Student: The target is a pyridoxamine 5'-phosphate oxidase N-terminal domain-containing protein from unclassified Parcubacteria: MNTPQMQRSDALTFLKAHSCGSLATVSAEGTPRVRTLYYSCDDSLSVYLLTLANTRKVSDMHSHPQAAFVVTDTEKNQTLQIEGVFEEITDTATFGPMLSELTSRLFPEGKPSAPITHMDAAKPLLFKLVPTWIRFGDFSETNASKEAFSSVLQSDT

The starting design is a 64-residue minibinder: DEEIVKQIRRLFRFLFFNFGDDDNEENIKIVLKFMEDEYKEYKDDEEASEVLKKYIKDLKKFLE

In silico complex, binder last:
Amino acid sequence: MNTPQMQRSDALTFLKAHSCGSLATVSAEGTPRVRTLYYSCDDSLSVYLLTLANTRKVSDMHSHPQAAFVVTDTEKNQTLQIEGVFEEITDTATFGPMLSELTSRLFPEGKPSAPITHMDAAKPLLFKLVPTWIRFGDFSETNASKEAFSSVLQSDT
Amino acid sequence: DEEIVKQIRRLFRFLFFNFGDDDNEENIKIVLKFMEDEYKEYKDDEEASEVLKKYIKDLKKFLE
């Protein structure tokens, strides 16, 4: 059976192996919204997102910072669900390295170069989804005799 | 170059999904600027330039 440390390690490996997921937000009026976007992550299973200020997702996150994120791999039959709270990252000393980490994940050979050279001119915002609940689902053949769902993080009641 | 084409398609998906998903014209113009700048860099790569021309055409049509 999987230990809590193995379950977290598997979830982190999965999150790092992918780059695109679906983000659910809620508007100030309570309207649910969802879209696909590219992300980066850290070893705490926090999800990092770059976007532009004049978007509905930023308006939603400012009014309701609670959000949900899902990454699914239909080829491997695996899915990672994250619920959490957004924090906007405004510290300039933190922003640059995190932008560099995202671009290196997406463009590991440094090509094309446009993301690095033009990104600051777009004036993007960086958000961190701090997880409060995480569940990893693994229905792969290598997991056939184990529990398919692993609770990685649960919020207190 | 097949690898460059893959990276250009990934760049477009990143920009459109993260920046251009709300039909906001100013944000779409930002995505278009990125594609036009990449086209200048790869205009001599036949496969890459054709992919970029398609994206540029589609983004411009959206803005009409």

Where do they meet?

Tutor: The binder's first helix lies against target Y38, L50, L102, L106, F107 and M119. The following loop faces target R35, R56 and K57, and the second helix reaches target L52, N54 and P112 to M119. All structures and binding effects here are computed predictions, not experimental findings.

Student: Is a variant with R to E at position 13, D to E at 21, N to Q at 24 and F to Y at 34 worth pursuing?

Tutor: Not for binding, which is predicted to stay about the same. In the first helix, E13 hydrogen-bonds to target Y38 just as arginine does. In the loop, E21 keeps the salt bridges to target R35 and K57, and Q24 settles against target N54. In the second helix, Y34 gives up target P115 but hydrogen-bonds to the backbone of H118 and M119. The starting design remains the template.

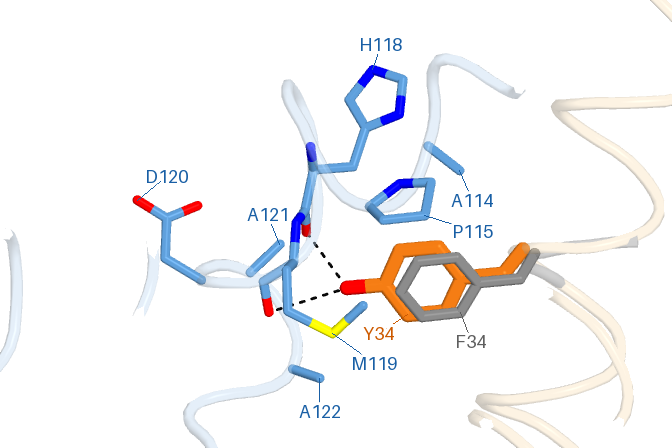
F to Y at position 34 near target P115, H118 and M119, with the old side chain gray, the new one orange and target residues blue. Only one of the repeated predictions is pictured each time, with dashes for its possible hydrogen bonds; some don't hold up in repeat predictions, and the text doesn't count them.

Student: Is F to M at position 14, N to A at 18, D to G at 21 and E to F at 38 an improvement or a regression?

Tutor: A large predicted regression, with no reliable bound arrangement. In the template's first helix, F14 sits among target Y38, L50, L102, L106 and M119, while N18 hydrogen-bonds to the backbone of target Y38 and L50. Alanine cannot make those side-chain bonds, and glycine cannot form D21's salt bridges. Any of these losses could matter.

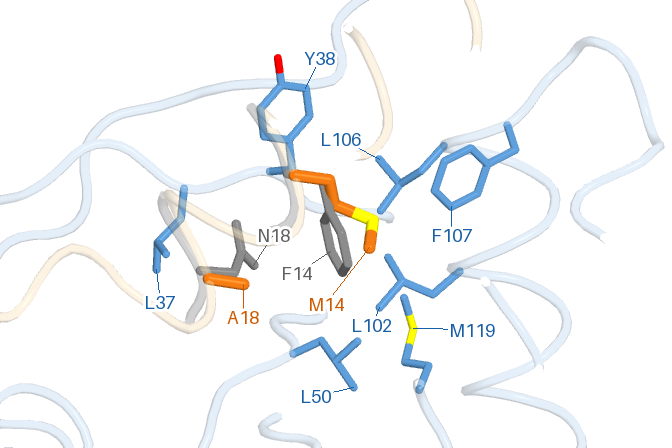
N to A at position 18 and F to M at 14, near target Y38, L50 and L106.

Student: Would E to K at position 3, F to E at 19, D to N at 22 and E to I at 41 tighten or loosen the grip?

Tutor: Loosen it greatly, the model says. F19, ending the first helix, contacts target T51, L52, M119 and P124, whereas glutamate keeps only L52. A charge probably suits that greasy pocket poorly, though N22 also loses its hold on target R56.

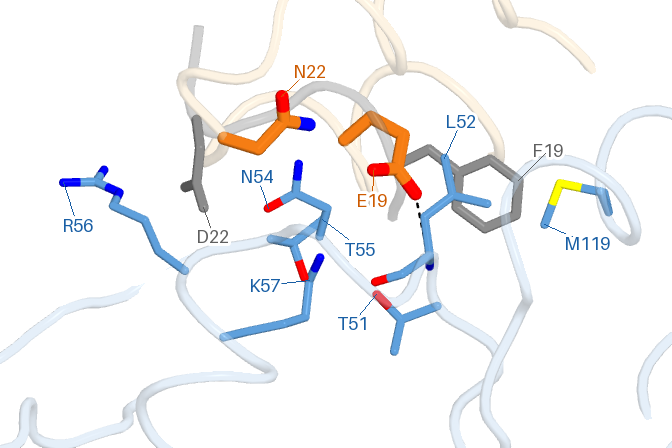
F to E at position 19 and D to N at 22, near target L52, T55 and R56.

Student: Should I expect R to E at position 13, F to L at 17, D to E at 21 and N to K at 24 to boost binding?

Tutor: Yes, a boost is predicted, and this becomes the template. In the first helix, L17 trades target C20 for L37 while keeping T36 and Y38. K24 hydrogen-bonds to target N54, which asparagine only grazes. E13 and E21 also appear in the neutral first variant, so L17 and K24 are likelier contributors, but neither is isolated.

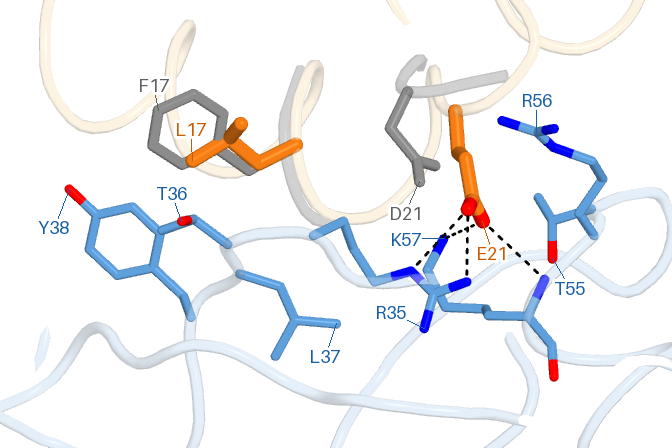
F to L at position 17 and D to E at 21, near target R35, L37, Y38 and K57.

Student: Are Q to E at position 7 and L to A at 11 worth pursuing?

Tutor: Not for binding; the prediction is essentially unchanged. Both lie in the first helix. E7 gains backbone hydrogen bonds to target E109 and G110 but approaches E109's like charge. A11 keeps target F107 and swaps P112 and P115 for I116. Gains and losses may cancel.

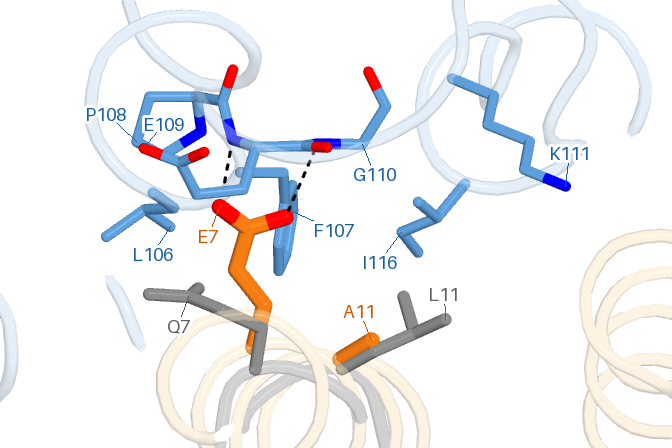
Q to E at position 7 and L to A at 11, near target F107, E109 and I116.

Student: Are N to L at position 27 and I to M at 30 an improvement or a regression?

Tutor: A predicted regression. Both second-helix residues keep target L52 and touch additional neighbors, but leucine cannot make N27's hydrogen bond to the backbone of target N54. That bond may be worth more than the extra packing.

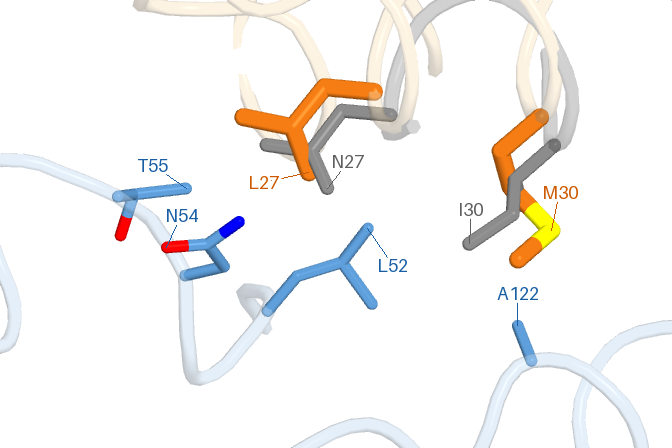
N to L at position 27 and I to M at 30, near target L52, N54 and A122.

Student: Would R to H at position 10 and F to M at 14 tighten or loosen the grip?

Tutor: Loosen it sharply in the model, which finds no convincing placement. The template's R10 hydrogen-bonds to the backbone of target L106, beside F14's hydrophobic cluster. Flexible methionine may replace a flat ring poorly, but it is never tested alone.

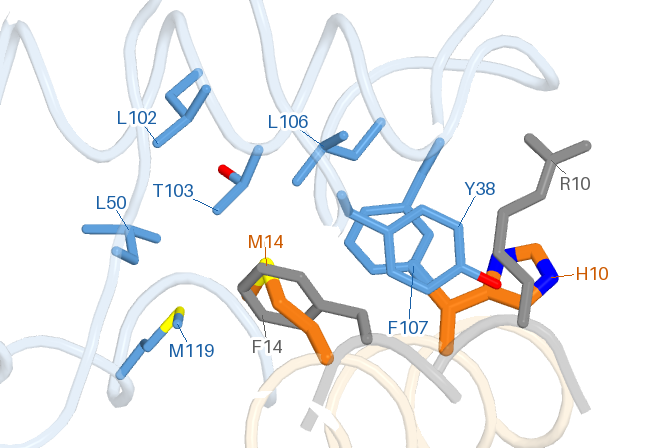
F to M at position 14 and R to H at 10, near target Y38, L102 and L106.

Student: Should I expect R to D at position 10 and E to V at 38 to boost binding?

Tutor: No, expect little predicted change. D10 loses the bond to target L106 and only brushes Y38. In the second helix, V38 exchanges hydrogen bonds to the backbone of target S113 and A114 for contact with P115. Neither original side chain seems indispensable.

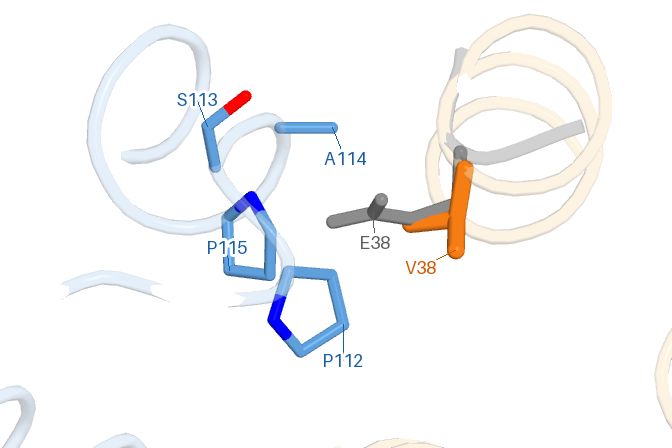
E to V at position 38, near target P112 to P115.

Student: Are F to Y at position 19 and N to G at 27 worth pursuing?

Tutor: No, predicted binding is far worse. Y19 keeps most of phenylalanine's neighbors and hydrogen-bonds to the backbone of target M119. G27 loses target L52 and N54, and binder K24 lets go of N54 too. The hydroxyl could fit poorly, or glycine could destabilize the helix.

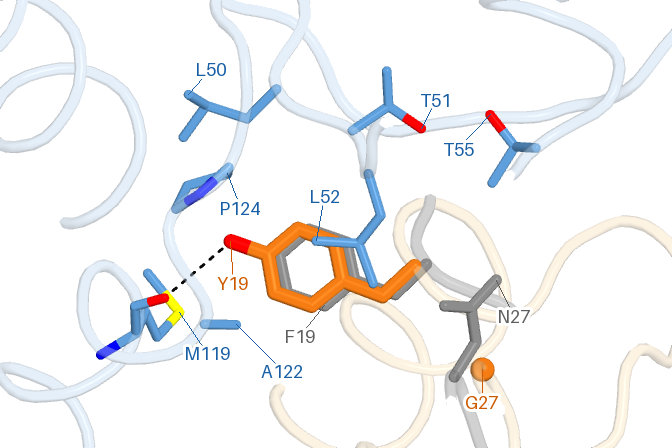
F to Y at position 19 and N to G at 27, near target L52, M119 and P124.

Student: Are Q to N at position 7 and E to L at 38 an improvement or a regression?

Tutor: Neither; they are predicted to perform on par. N7 firms up a glancing contact with target F107 and bonds to the backbone of K111. L38, like valine, trades hydrogen bonds for nonpolar contact with target P115, so this edge appears tolerant.

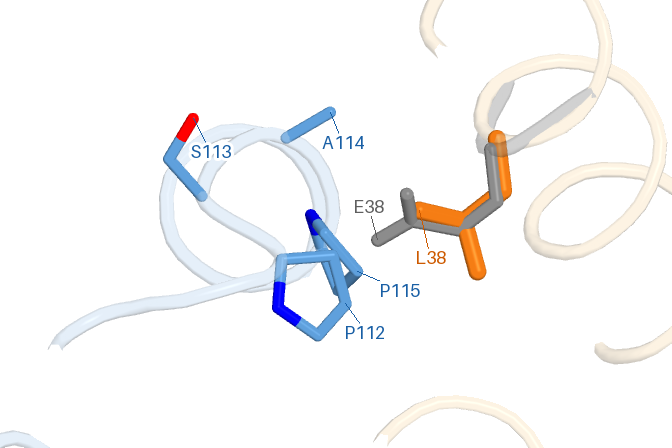
E to L at position 38, near target P112 to P115.

Student: Would L to W at position 11 and D to L at 23 tighten or loosen the grip?

Tutor: Tighten it, by prediction, giving a new template. W11 keeps target F107 and reaches I116 and M119 instead of P112 and P115. Its broad ring plausibly covers that hydrophobic patch better. Loop position 23 makes no lasting contact either way, though it could act indirectly.

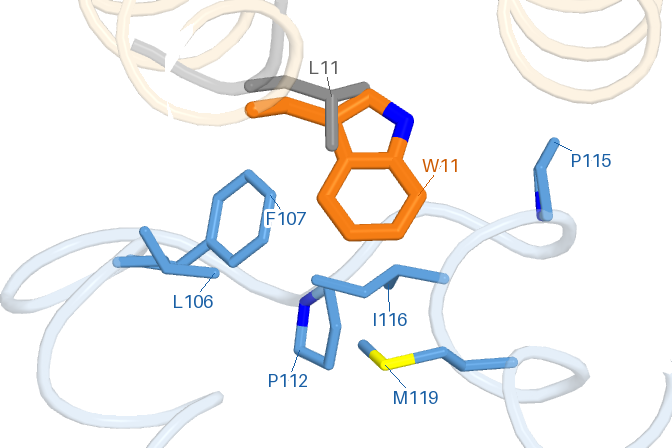
L to W at position 11, near target F107, I116 and M119.

Student: Should I expect Q to N at position 7, W to F at 11, K to L at 24 and E to K at 50 to boost binding?

Tutor: No, a decline is predicted. The smaller F11 loses target I116 and M119, and L24 cannot hydrogen-bond to target N54. Either could be responsible. N7 adds target P112, while position 50, in the third helix, stays off the interface.

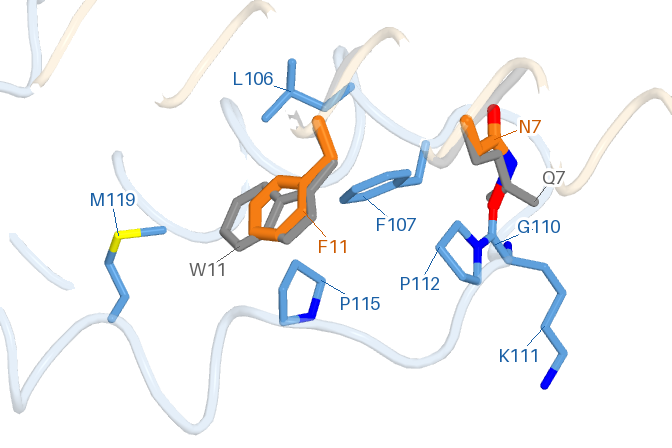
W to F at position 11 and Q to N at 7, near target F107, P115 and M119.

Student: Is E to S at position 13, L to Y at 17, E to M at 21 and E to F at 41 worth pursuing?

Tutor: No, predicted binding is much worse, with no dependable complex. The substitutions replace both E13 and L17 against target Y38, and methionine cannot form E21's salt bridge to target K57. With E41, beside target P115, also changed, the cause is unresolved.

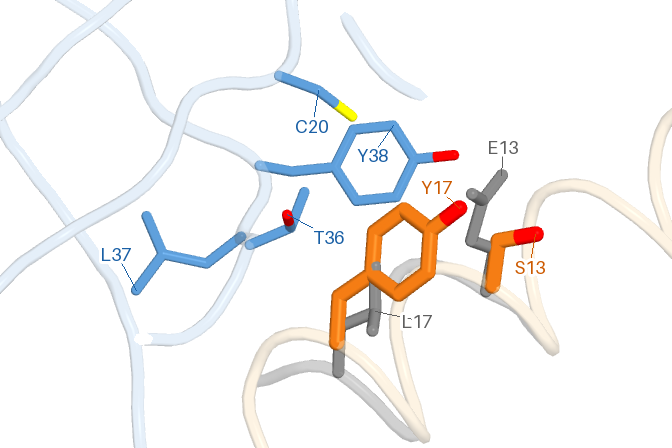
L to Y at position 17 and E to S at 13, near target T36, L37 and Y38.

Student: Are E to D at position 3 and F to V at 19 an improvement or a regression?

Tutor: A large predicted regression. D3, near the binder's tip, merely moves away from target E109's like charge. V19 keeps only target L52, and binder W11 slips off target I116 and M119. Valine is probably too small for F19's pocket.

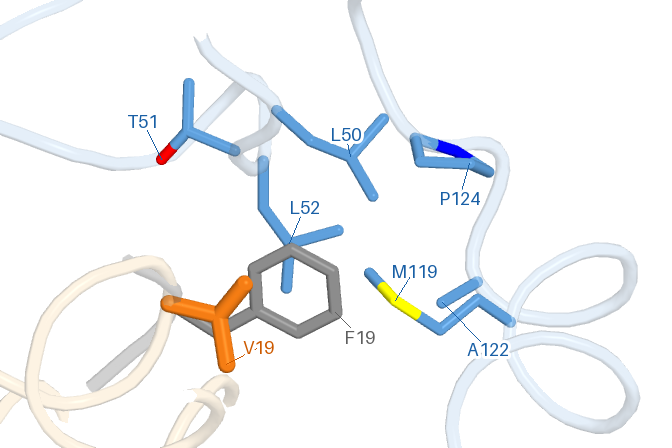
F to V at position 19, near target L52, M119 and P124.

Student: Would E to F at position 3, R to H at 10, D to E at 22 and I to T at 30 tighten or loosen the grip?

Tutor: Loosen it considerably, by prediction. E22 loses aspartate's salt bridge and backbone hydrogen bond to target R56, T30 leaves target L52, and F3 hardly engages. H10 loses the bond to target L106, but so does the tolerated D10, so that loss alone is an unlikely explanation.

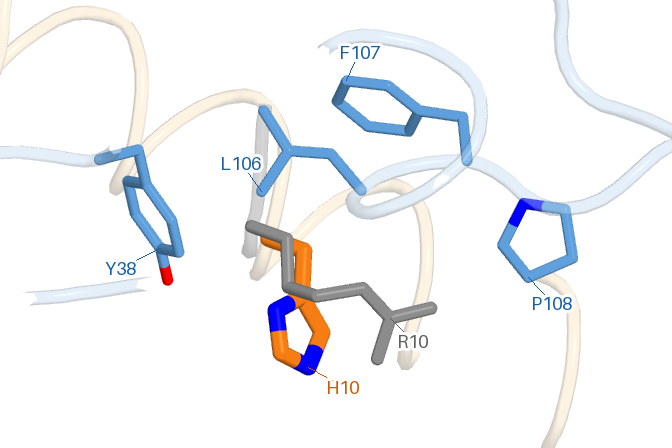
R to H at position 10, near target Y38, L106 and F107.

Student: Should I expect E to Y at position 13 and L to T at 17 to boost binding?

Tutor: No, the model expects a decline. Y13 touches target Y38 without glutamate's hydrogen bond, and the smaller, more polar T17 loses target T36 and L37. Both may weaken the hold on that strand.

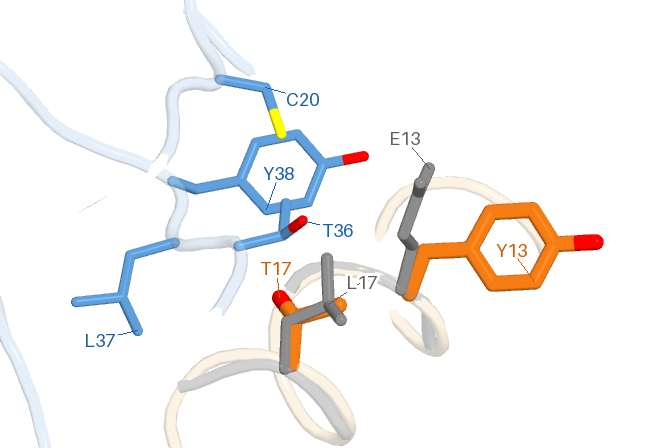
L to T at position 17 and E to Y at 13, near target T36, L37 and Y38.

Student: Which design is best overall?

Tutor: The template carrying W11, E13, L17, E21, L23 and K24, which has a confidently modelled interface and better predicted binding than the start: DEEIVKQIRRWFEFLFLNFGEDLKEENIKIVLKFMEDEYKEYKDDEEASEVLKKYIKDLKKFLE

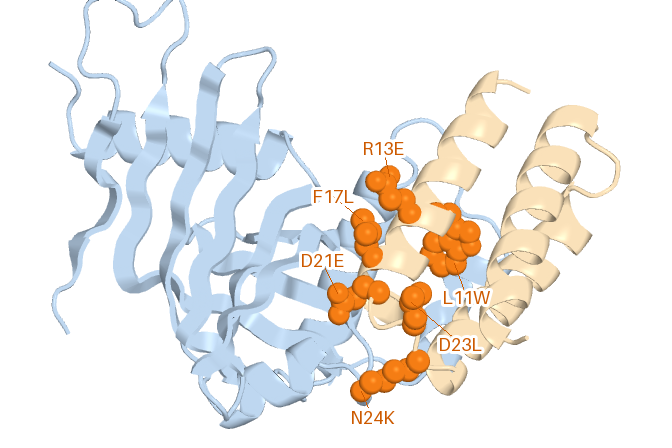
The whole final complex, with the target pale blue, the binder pale orange and side chains differing from the start as orange spheres.

Student: So what does this target want?

Tutor: The predictions favor a hydrophobic first-helix face: tryptophan at 11 against target F107, I116 and M119, phenylalanine at 14 and 19, and leucine at 17. Around it they favor hydrogen-bonding side chains at binder 13 and 18 for target Y38 and its surroundings, and at 24 and 27 for target N54. Acidic residues at binder 21 and 22 complement target K57 and R56. Binder positions 7 and 38 look tolerant.

The predictions disfavor shrinking or charging F19, replacing F14 with methionine, and stripping away those polar contacts. Since the substitutions all come in groups, each single-position preference remains an inference.